Nanobody design against a TfoX N-terminal domain

The surface that the nanobody covered on its target, a TfoX N-terminal domain-containing protein from Flavobacteriaceae, was a patch of strands and neighbouring loops. Methionine, phenylalanine and leucine side chains lay there among lysines and exposed backbone groups.

Target sequence: MKVTEGFLAYVLDQLAQWEGVYTQKMFGGVGLFYEGLMFGLVYNDSVALKVDLSNQSKYIAAGEAPITVFKTNTPLPSYYTVPGSVFENASDFVSWAKESYQIQVQKL

Starting nanobody sequence: EVQLVESGGGLVQPGGSLTLSCAASGFTIEKFINAWYRQAPGKKRELVAGISYSGDKEYMDSVKGRFTISRDNAKNSVYLQMNSLRAEDTAVYYCATFDFNSSSPPFPGGMLWGQGTLVTVSS

Predicted starting complex, target first:
Amino acid sequence: MKVTEGFLAYVLDQLAQWEGVYTQKMFGGVGLFYEGLMFGLVYNDSVALKVDLSNQSKYIAAGEAPITVFKTNTPLPSYYTVPGSVFENASDFVSWAKESYQIQVQKL
Amino acid sequence: EVQLVESGGGLVQPGGSLTLSCAASGFTIEKFINAWYRQAPGKKRELVAGISYSGDKEYMDSVKGRFTISRDNAKNSVYLQMNSLRAEDTAVYYCATFDFNSSSPPFPGGMLWGQGTLVTVSS
């Protein structure tokens, strides 16, 4: 397993306007955190964000699906890959990431 | 109530061994991804070992060949066997459980941490 340094740096650059985002190694990938809660995941040069019924429909409409991990391609059903058009637009990516963070806050 | 309780920490000489245990209550540990992390004074918490719900295991490079993660589903517990301990292994060790599967996880934020158990490796 690996996450390339260049891809991780790009993900963090796209989140730079959201001060306080930090990372933590997860088995096989890198978790994306804000104020102690995981809102996203980076694995094998893909980025995914936390999804529930409140935000799921726009991911599906864009053709996205749960990220897969490990060499067995095991899906993580509550973390969807981010559409390229969203990821490449830092303001949009931050907006979607903050929604994912709020999902984790509301679970408190 | 859900919780993880670590045990097995202590003082050990370099080259020694310890077994850490993590007992889960309030949920079935088998359905989640489990990990051991450690945090030494003044350092960031780092992943030591992980085990997926399908049994895939992962280790940080510095512990490969010395540490073994395992899970006993009948006892609802995760273990970390630590052999050939070194001074740099001194840290508080934390058990963690992650739910990546459900929209309504049984613990806040889909993450549950134990309170930690101290391992000191010193001559």

All structures and effects on binding were computed rather than measured. Residues are numbered sequentially along each chain, without an antibody numbering scheme. Every mutation was made in the binder, on the running best design.

At the start, binder Ile33 in CDR1 touched target Phe27 and Phe70, with CDR2 alongside. In the binder's CDR3, Phe98 lay against target Met26 and Phe27, while Phe100 reached target Phe27, Met38, Leu76 and Tyr79.

Round 1 introduced Ile33→Tyr, Phe100→Leu and Pro105→Val, and the complex was predicted to be about as stable as before. Binder Tyr33 kept the isoleucine's partners. The smaller Leu100 held target Met38 and Leu76 but let go of Phe27 and Tyr79, and binder Val105 lost the proline's contact with target Lys107. None of the mutations was kept.

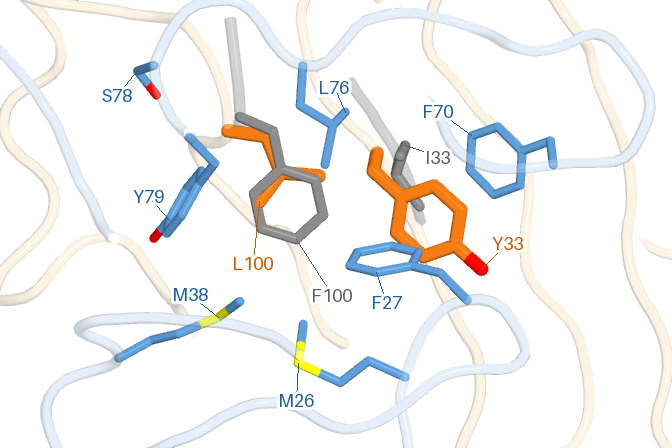
Phe100→Leu and Ile33→Tyr, with old side chains in gray, new ones in orange, and target residues including Phe27, Met38, Phe70 and Leu76 in blue. In every panel, a dashed line is a polar contact in that particular model; the text follows the consensus of the predictions, so the two can differ.

In round 2, predicted binding after Ile33→Tyr and Phe100→Leu was tentatively unchanged. Binder Tyr33 again met target Phe27 and Phe70, while Leu100 settled among target Met26, Met38 and Leu76, suggesting that an aliphatic side chain could serve this hydrophobic patch. Comparison with round 1 implied that binder Pro105 mattered little. The starting design stayed.

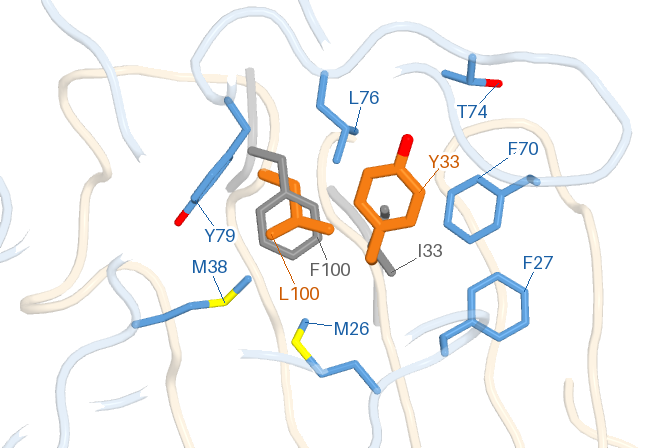
Phe100→Leu and Ile33→Tyr beside target Met26, Phe27, Met38, Phe70 and Leu76.

Round 3, with Ile29→Val, Asp56→Glu and Asn101→Asp, gave parity in predicted affinity and was set aside. Binder position 29 had no lasting contact in either form. The longer Glu56 moved from target Phe70 to Lys71, and binder Asp101 added target Leu76 to an existing contact with Pro77.

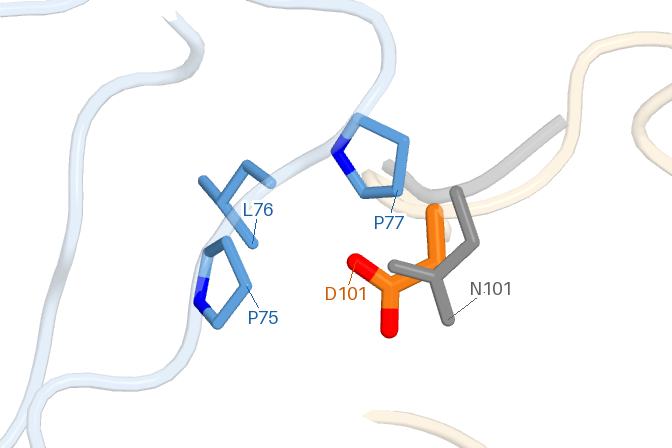
Asn101→Asp beside target Pro75, Leu76 and Pro77.

The round 4 variant, Ile33→Leu with Ser103→Asn, behaved in the model as an equivalent of the running best, which stayed in place. Binder Leu33 preserved the hydrophobic contacts with target Phe27 and Phe70. Binder Ser103 had only grazed target Asp52 and Lys107, so little was lost when asparagine found no regular partner.

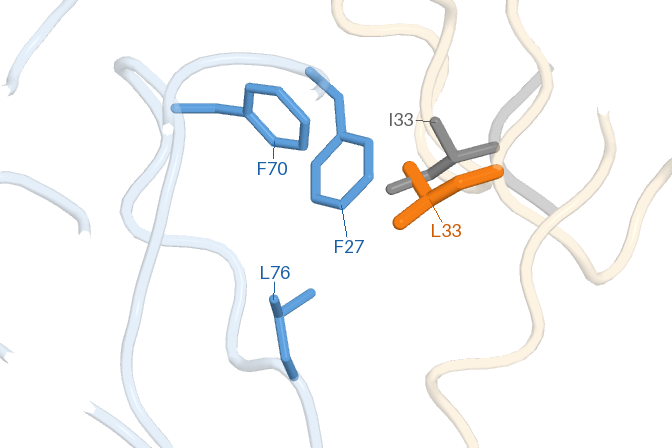
Ile33→Leu beside target Phe27, Phe70 and Leu76.

Round 5 made Ser103→Val and Gly109→Arg, and the binder was computed as likely looser than the running best. Its Val103 gained a backbone hydrogen bond to target Lys107. At binder position 109, glycine's backbone bond to target Gln104 gave way to arginine lying against target Leu37 and Leu108. A bulky residue may have disturbed this part of CDR3, though neither mutation was isolated. Both were dropped.

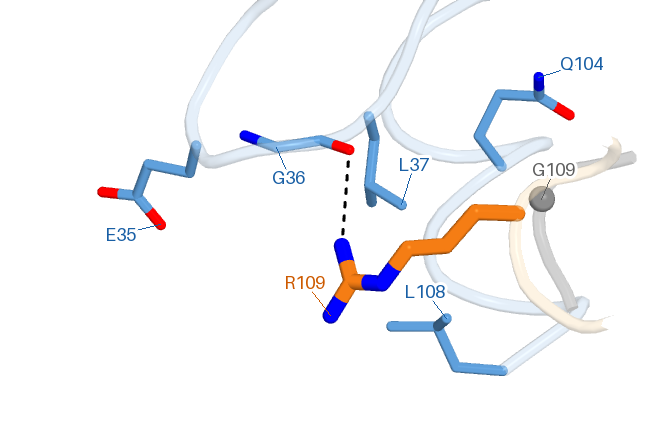
Gly109→Arg beside target Leu37, Gln104 and Leu108.

With Ser52→Lys and Ser103→Asn in round 6, the complex was predicted to be less stable, and the pair was rejected. Binder Lys52 reached target Phe27 as well as the serine's partner, Phe70. Binder Asn103 made a backbone hydrogen bond to target Lys107, while Phe100 lost its backbone pairing with target Ser78. Since Asn103 had been tolerated earlier, the likelier cause was a long, charged side chain beside two aromatic rings.

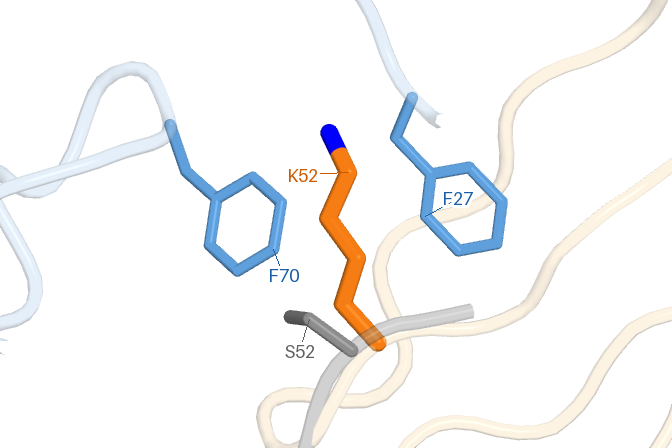
Ser52→Lys beside target Phe27 and Phe70.

In round 7, modelled binding after Glu58→Phe, Phe98→Ile and Pro105→Lys was tentatively reduced. Binder Phe58 stayed against target Phe27 but could not reproduce glutamate's hydrogen bond to the target's Gly28 backbone. Binder Ile98 kept target Met26 and lost Phe27, while Lys105 put a positive charge next to target Lys107. Any of these could have contributed, and none was kept.

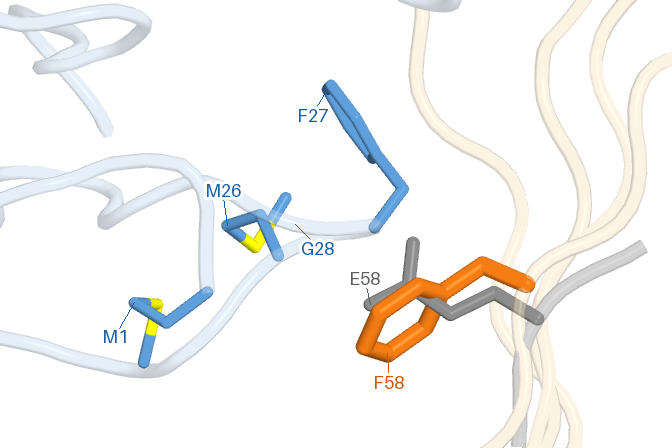
Glu58→Phe beside target Met26, Phe27 and Gly28.

Round 8 paired Tyr53→Ile with Pro105→Glu, and predicted affinity stayed level. Binder Tyr53 had touched target Thr74 and hydrogen-bonded to the Pro75 backbone, whereas isoleucine did neither. Binder Glu105 only brushed target Lys107 despite their opposite charges. These contacts seemed dispensable, and the running best did not change.

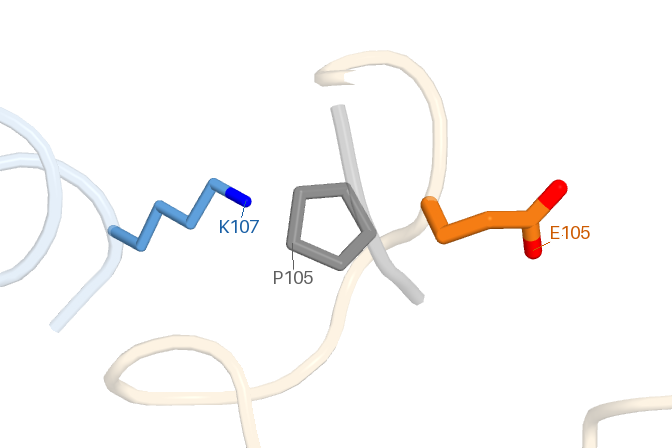
Pro105→Glu beside target Lys107.

The round 9 variant, Asp56→Asn, Ser103→Tyr and Gly109→Val, behaved as a compromised binder in the prediction and was discarded. Binder Asn56 lost target Phe70, and Tyr103 scarcely reached target Lys107. Binder Val109 exchanged the bond to target Gln104 for contact with Leu37, much as arginine had, adding to the suspicion that this position suited glycine.

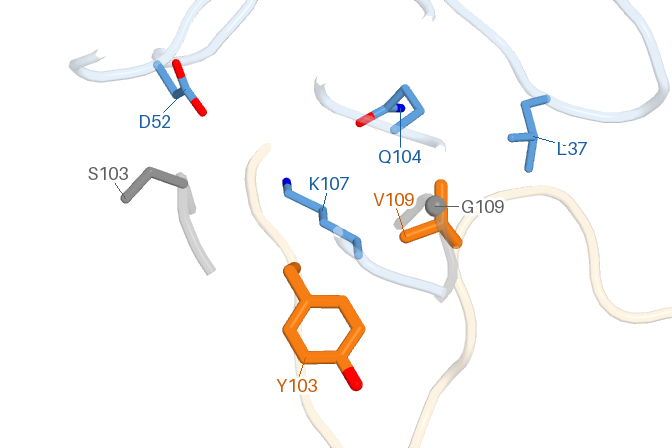
Gly109→Val and Ser103→Tyr beside target Leu37, Asp52, Gln104 and Lys107.

Once the binder acquired Glu58→Tyr and Phe100→Tyr in round 10, the complex was expected to be about as stable as before. Binder Tyr58 kept target Phe27 without the bond to Gly28, so losing that bond was not necessarily costly. Binder Tyr100 lost target Phe27 but retained Met38, Leu76, Tyr79 and the bonds to Ser78, as befitted a similar ring. Neither mutation was carried forward.

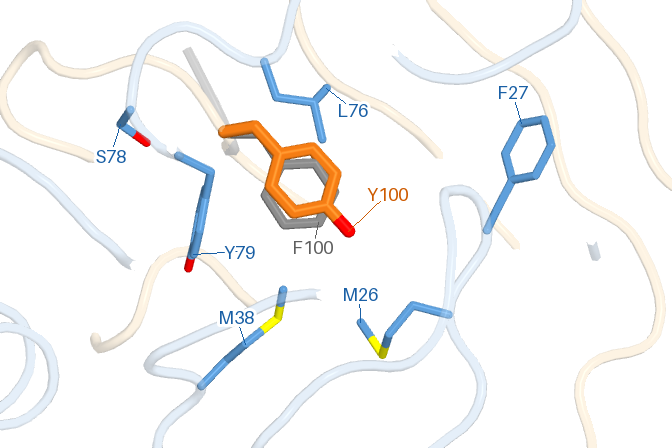
Phe100→Tyr beside target Met38, Leu76, Ser78 and Tyr79.

In round 11, computed binding after Ser52→Thr, Phe98→Tyr and Ser104→Asn appeared unchanged. Binder Thr52 added contact with target Phe27, binder Tyr98 gained a hydrogen bond to that residue's backbone, and Asn104 remained at the fringe of target Lys107. Backbone bonds elsewhere in CDR3 were rearranged, with no net benefit, and the starting design remained.

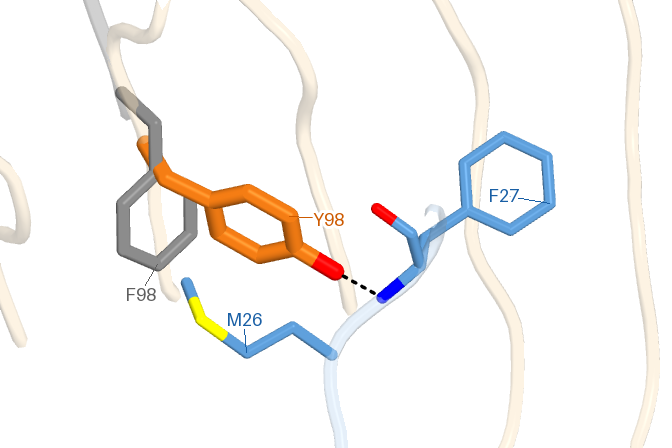
Phe98→Tyr beside target Met26 and Phe27.

Round 12 made Ile33→Trp and Gly109→Asn, giving a binder predicted to be looser than the running best. Its Trp33 held target Phe27 but lost Phe70, and Asn109 traded target Gln104 for Leu37. That bond had also vanished harmlessly in rounds 1, 2 and 11, so glycine's small size or flexibility seemed more relevant. The bulky tryptophan could have shared the blame, and both were dropped.

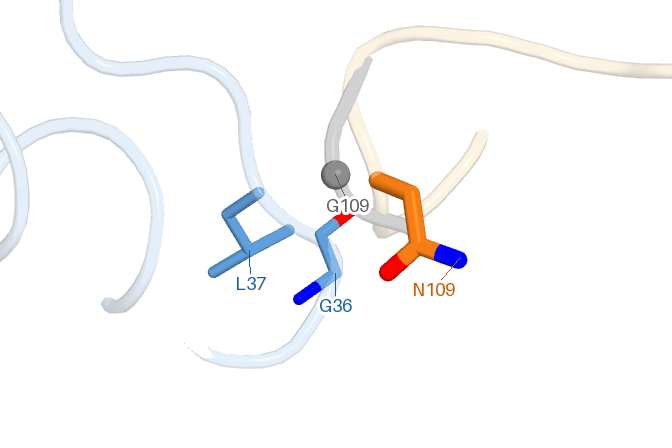
Gly109→Asn beside target Gly36 and Leu37, with the old binder laid onto the new pose.

Round 13, with Asp56→Glu and Phe98→Trp, gave a gain in predicted affinity and became the running best. Binder Glu56 left target Phe70 and hydrogen-bonded to Thr72, while Trp98 laid a broader ring against target Met26 and Phe27. The pose shifted, bringing binder Tyr53 from target Thr74 to Phe70 and binder Phe100 onto target Leu41. Glu56 had brought no gain in round 3, which pointed toward tryptophan without isolating it.

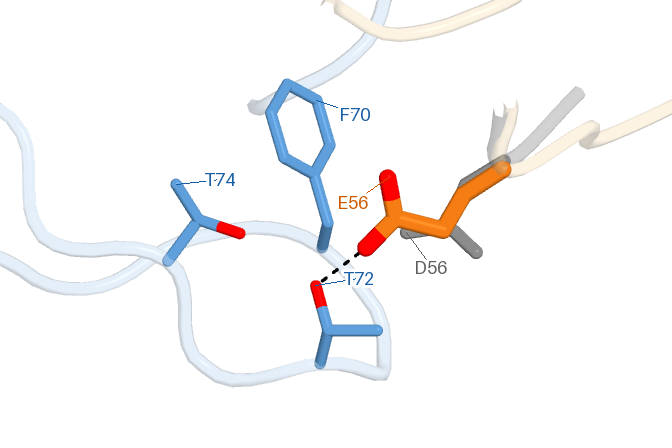
Asp56→Glu beside target Phe70, Thr72 and Thr74.

The round 14 variant, Trp98→Met with Asn101→Leu, was modelled as a weaker binder and was not kept. Binder Met98 retained target Met26 but lost Phe27, as isoleucine had. Binder Leu101 replaced several glancing contacts with a firmer one on target Pro77, while Phe100 lost target Leu41. Removing the broad ring was a plausible cause, although the leucine could not be excluded.

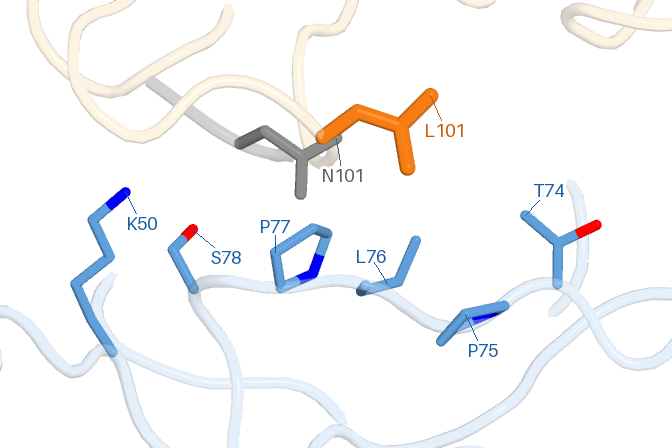
Asn101→Leu beside target Lys50, Leu76, Pro77 and Ser78.

Round 15 combined Gly50→Trp, Tyr53→Asp and Glu58→Tyr, and the modelled binder was likely looser than the running best. It took a different pose, with Trp50 against target Phe70, Thr74, Leu76 and Pro77. Binder Asp53 left target Phe70 for salt bridges with target Lys50 and Lys107, and Tyr58 moved from target Phe27 to Thr74 and Pro75. Tryptophan may not have fitted where glycine had skimmed target Phe27. The variant was discarded.

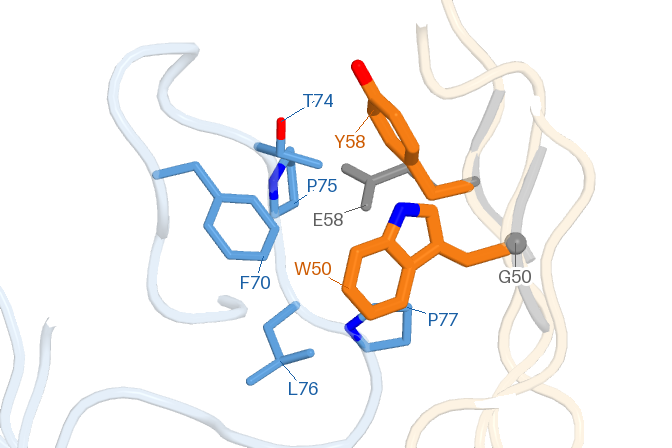
Gly50→Trp and Glu58→Tyr beside target Phe70 and Thr74 through Pro77, with the old binder laid onto the new pose.

With Asn101→Asp and Ser102→Ile in round 16, the complex was predicted to be about as stable as before. Binder Asp101 rested on target Pro77 and hydrogen-bonded to both the backbone and side chain of Ser78. Binder Ile102 lost the serine's faint contacts with target Lys50 and Gln104. The contacts did not explain why the new bonds brought no gain, and the pair was set aside.

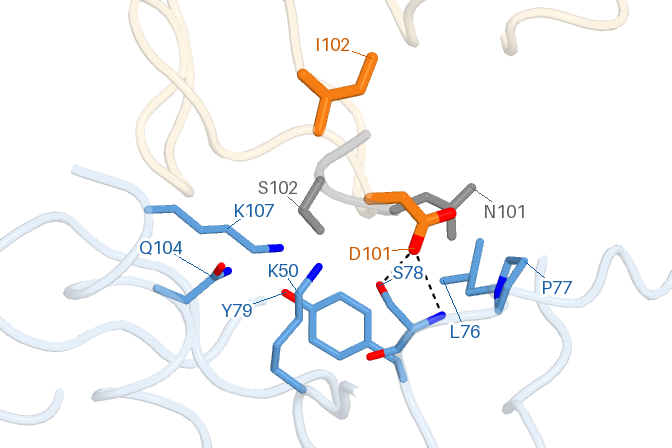
Asn101→Asp and Ser102→Ile beside target Lys50, Pro77, Ser78 and Gln104.

In round 17, predicted binding after Ile33→Tyr and Met111→Leu was tentatively improved, and both were carried forward. Binder Tyr33 kept target Phe70 but left Phe27, and Leu111 kept target Gln24 and Phe33 but left Met26. Binder Trp98 moved off target Phe27 and spread onto Gln24, Gly31 and Phe33, while Glu56 lost its bond to target Thr72. The pair may have let the tryptophan settle more fully against the strands, since Tyr33 had brought no gain in earlier variants.

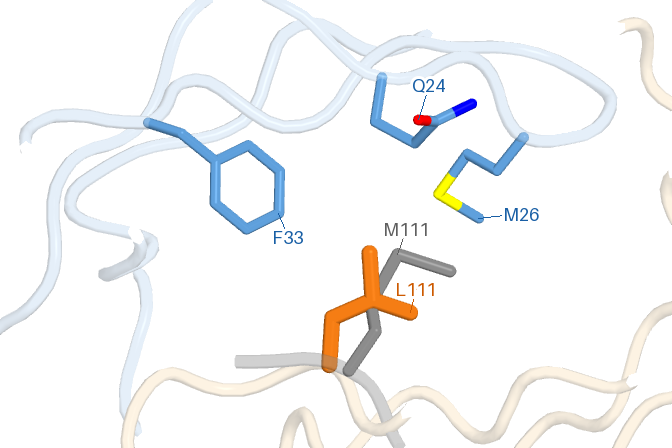
Met111→Leu beside target Gln24, Met26 and Phe33.

Round 18, with Trp98→Phe and Phe100→Pro, gave a large loss in predicted affinity. Binder Trp98 had spanned target Gln24, Lys25, Met26, Gly31, Phe33 and Met38, of which phenylalanine reached only Met26. Binder Pro100 kept target Leu76 and a backbone bond to Ser78 but gave up Met26, Met38 and Phe70. Shrinking both side chains probably hollowed out the hydrophobic centre, and proline may also have constrained the loop. Both were rejected.

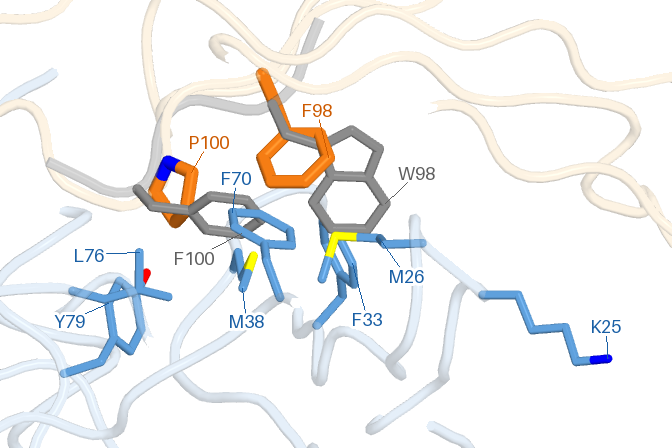
Phe100→Pro and Trp98→Phe beside target Met26, Phe33, Met38, Phe70 and Leu76.

The round 19 variant, Glu58→Asp, Asn101→Asp and Ser104→Pro, behaved in the model as an improved binder and became the running best. Binder Asp58 stayed on target Phe27, while Asp101 added target Leu76 and hydrogen bonds to Ser78. Binder Tyr33 gained target Met26 and a bond to the Phe27 backbone. Binder Pro104, like the serine, had no lasting contact, but may have steadied CDR3. Asp101 had made the same bonds without a gain in round 16, so the credit belonged to the combination.

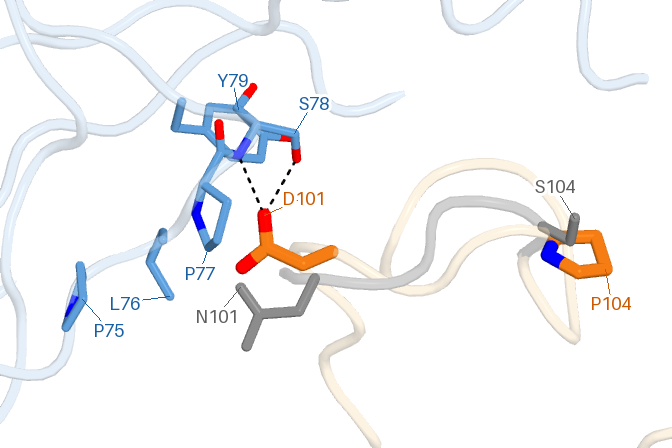
Asn101→Asp and Ser104→Pro beside target Leu76, Pro77 and Ser78.

That variant was the best overall, and its predicted binding was far better than the start's, with a confidently modelled interface. It carried Ile33→Tyr, Asp56→Glu, Glu58→Asp, Phe98→Trp, Asn101→Asp, Ser104→Pro and Met111→Leu.

Final nanobody sequence: EVQLVESGGGLVQPGGSLTLSCAASGFTIEKFYNAWYRQAPGKKRELVAGISYSGEKDYMDSVKGRFTISRDNAKNSVYLQMNSLRAEDTAVYYCATWDFDSSPPPFPGGLLWGQGTLVTVSS

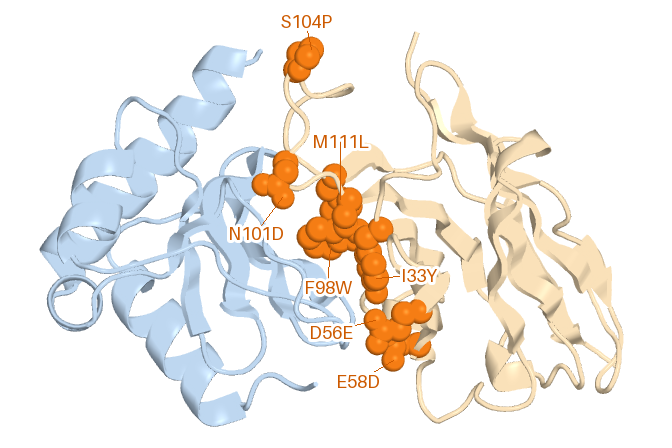
The whole final complex, with the target in pale blue, the binder in pale orange, and side chains that differ from the start as orange spheres.

The predictions favored a binder centred on two large hydrophobic CDR3 side chains. Tryptophan at binder position 98 covered the target's strands around Met26 and Phe33, with leucine at 111 beside it. Phenylalanine at 100 covered target Met38, Leu76 and Tyr79, though tyrosine and leucine were tolerated in the starting design. Around this centre, the favored combination had tyrosine at 33 against target Met26 and Phe70, aspartate at 101 bonded to target Ser78, acidic residues at 56 and 58, and proline at 104. The binder's framework residues Tyr37, Leu47 and Trp113 lined target Gln24 through Phe27 but were never varied.

The predictions also favored keeping binder positions 50, 52 and 109 small, especially Gly109, whose backbone paired with target Met38 in the final design. They disfavored variants with a smaller or non-aromatic residue at 98, proline at 100, lysine at 52, tryptophan at 33 or 50, or arginine, valine or asparagine at 109, although each of these was tested only alongside other mutations.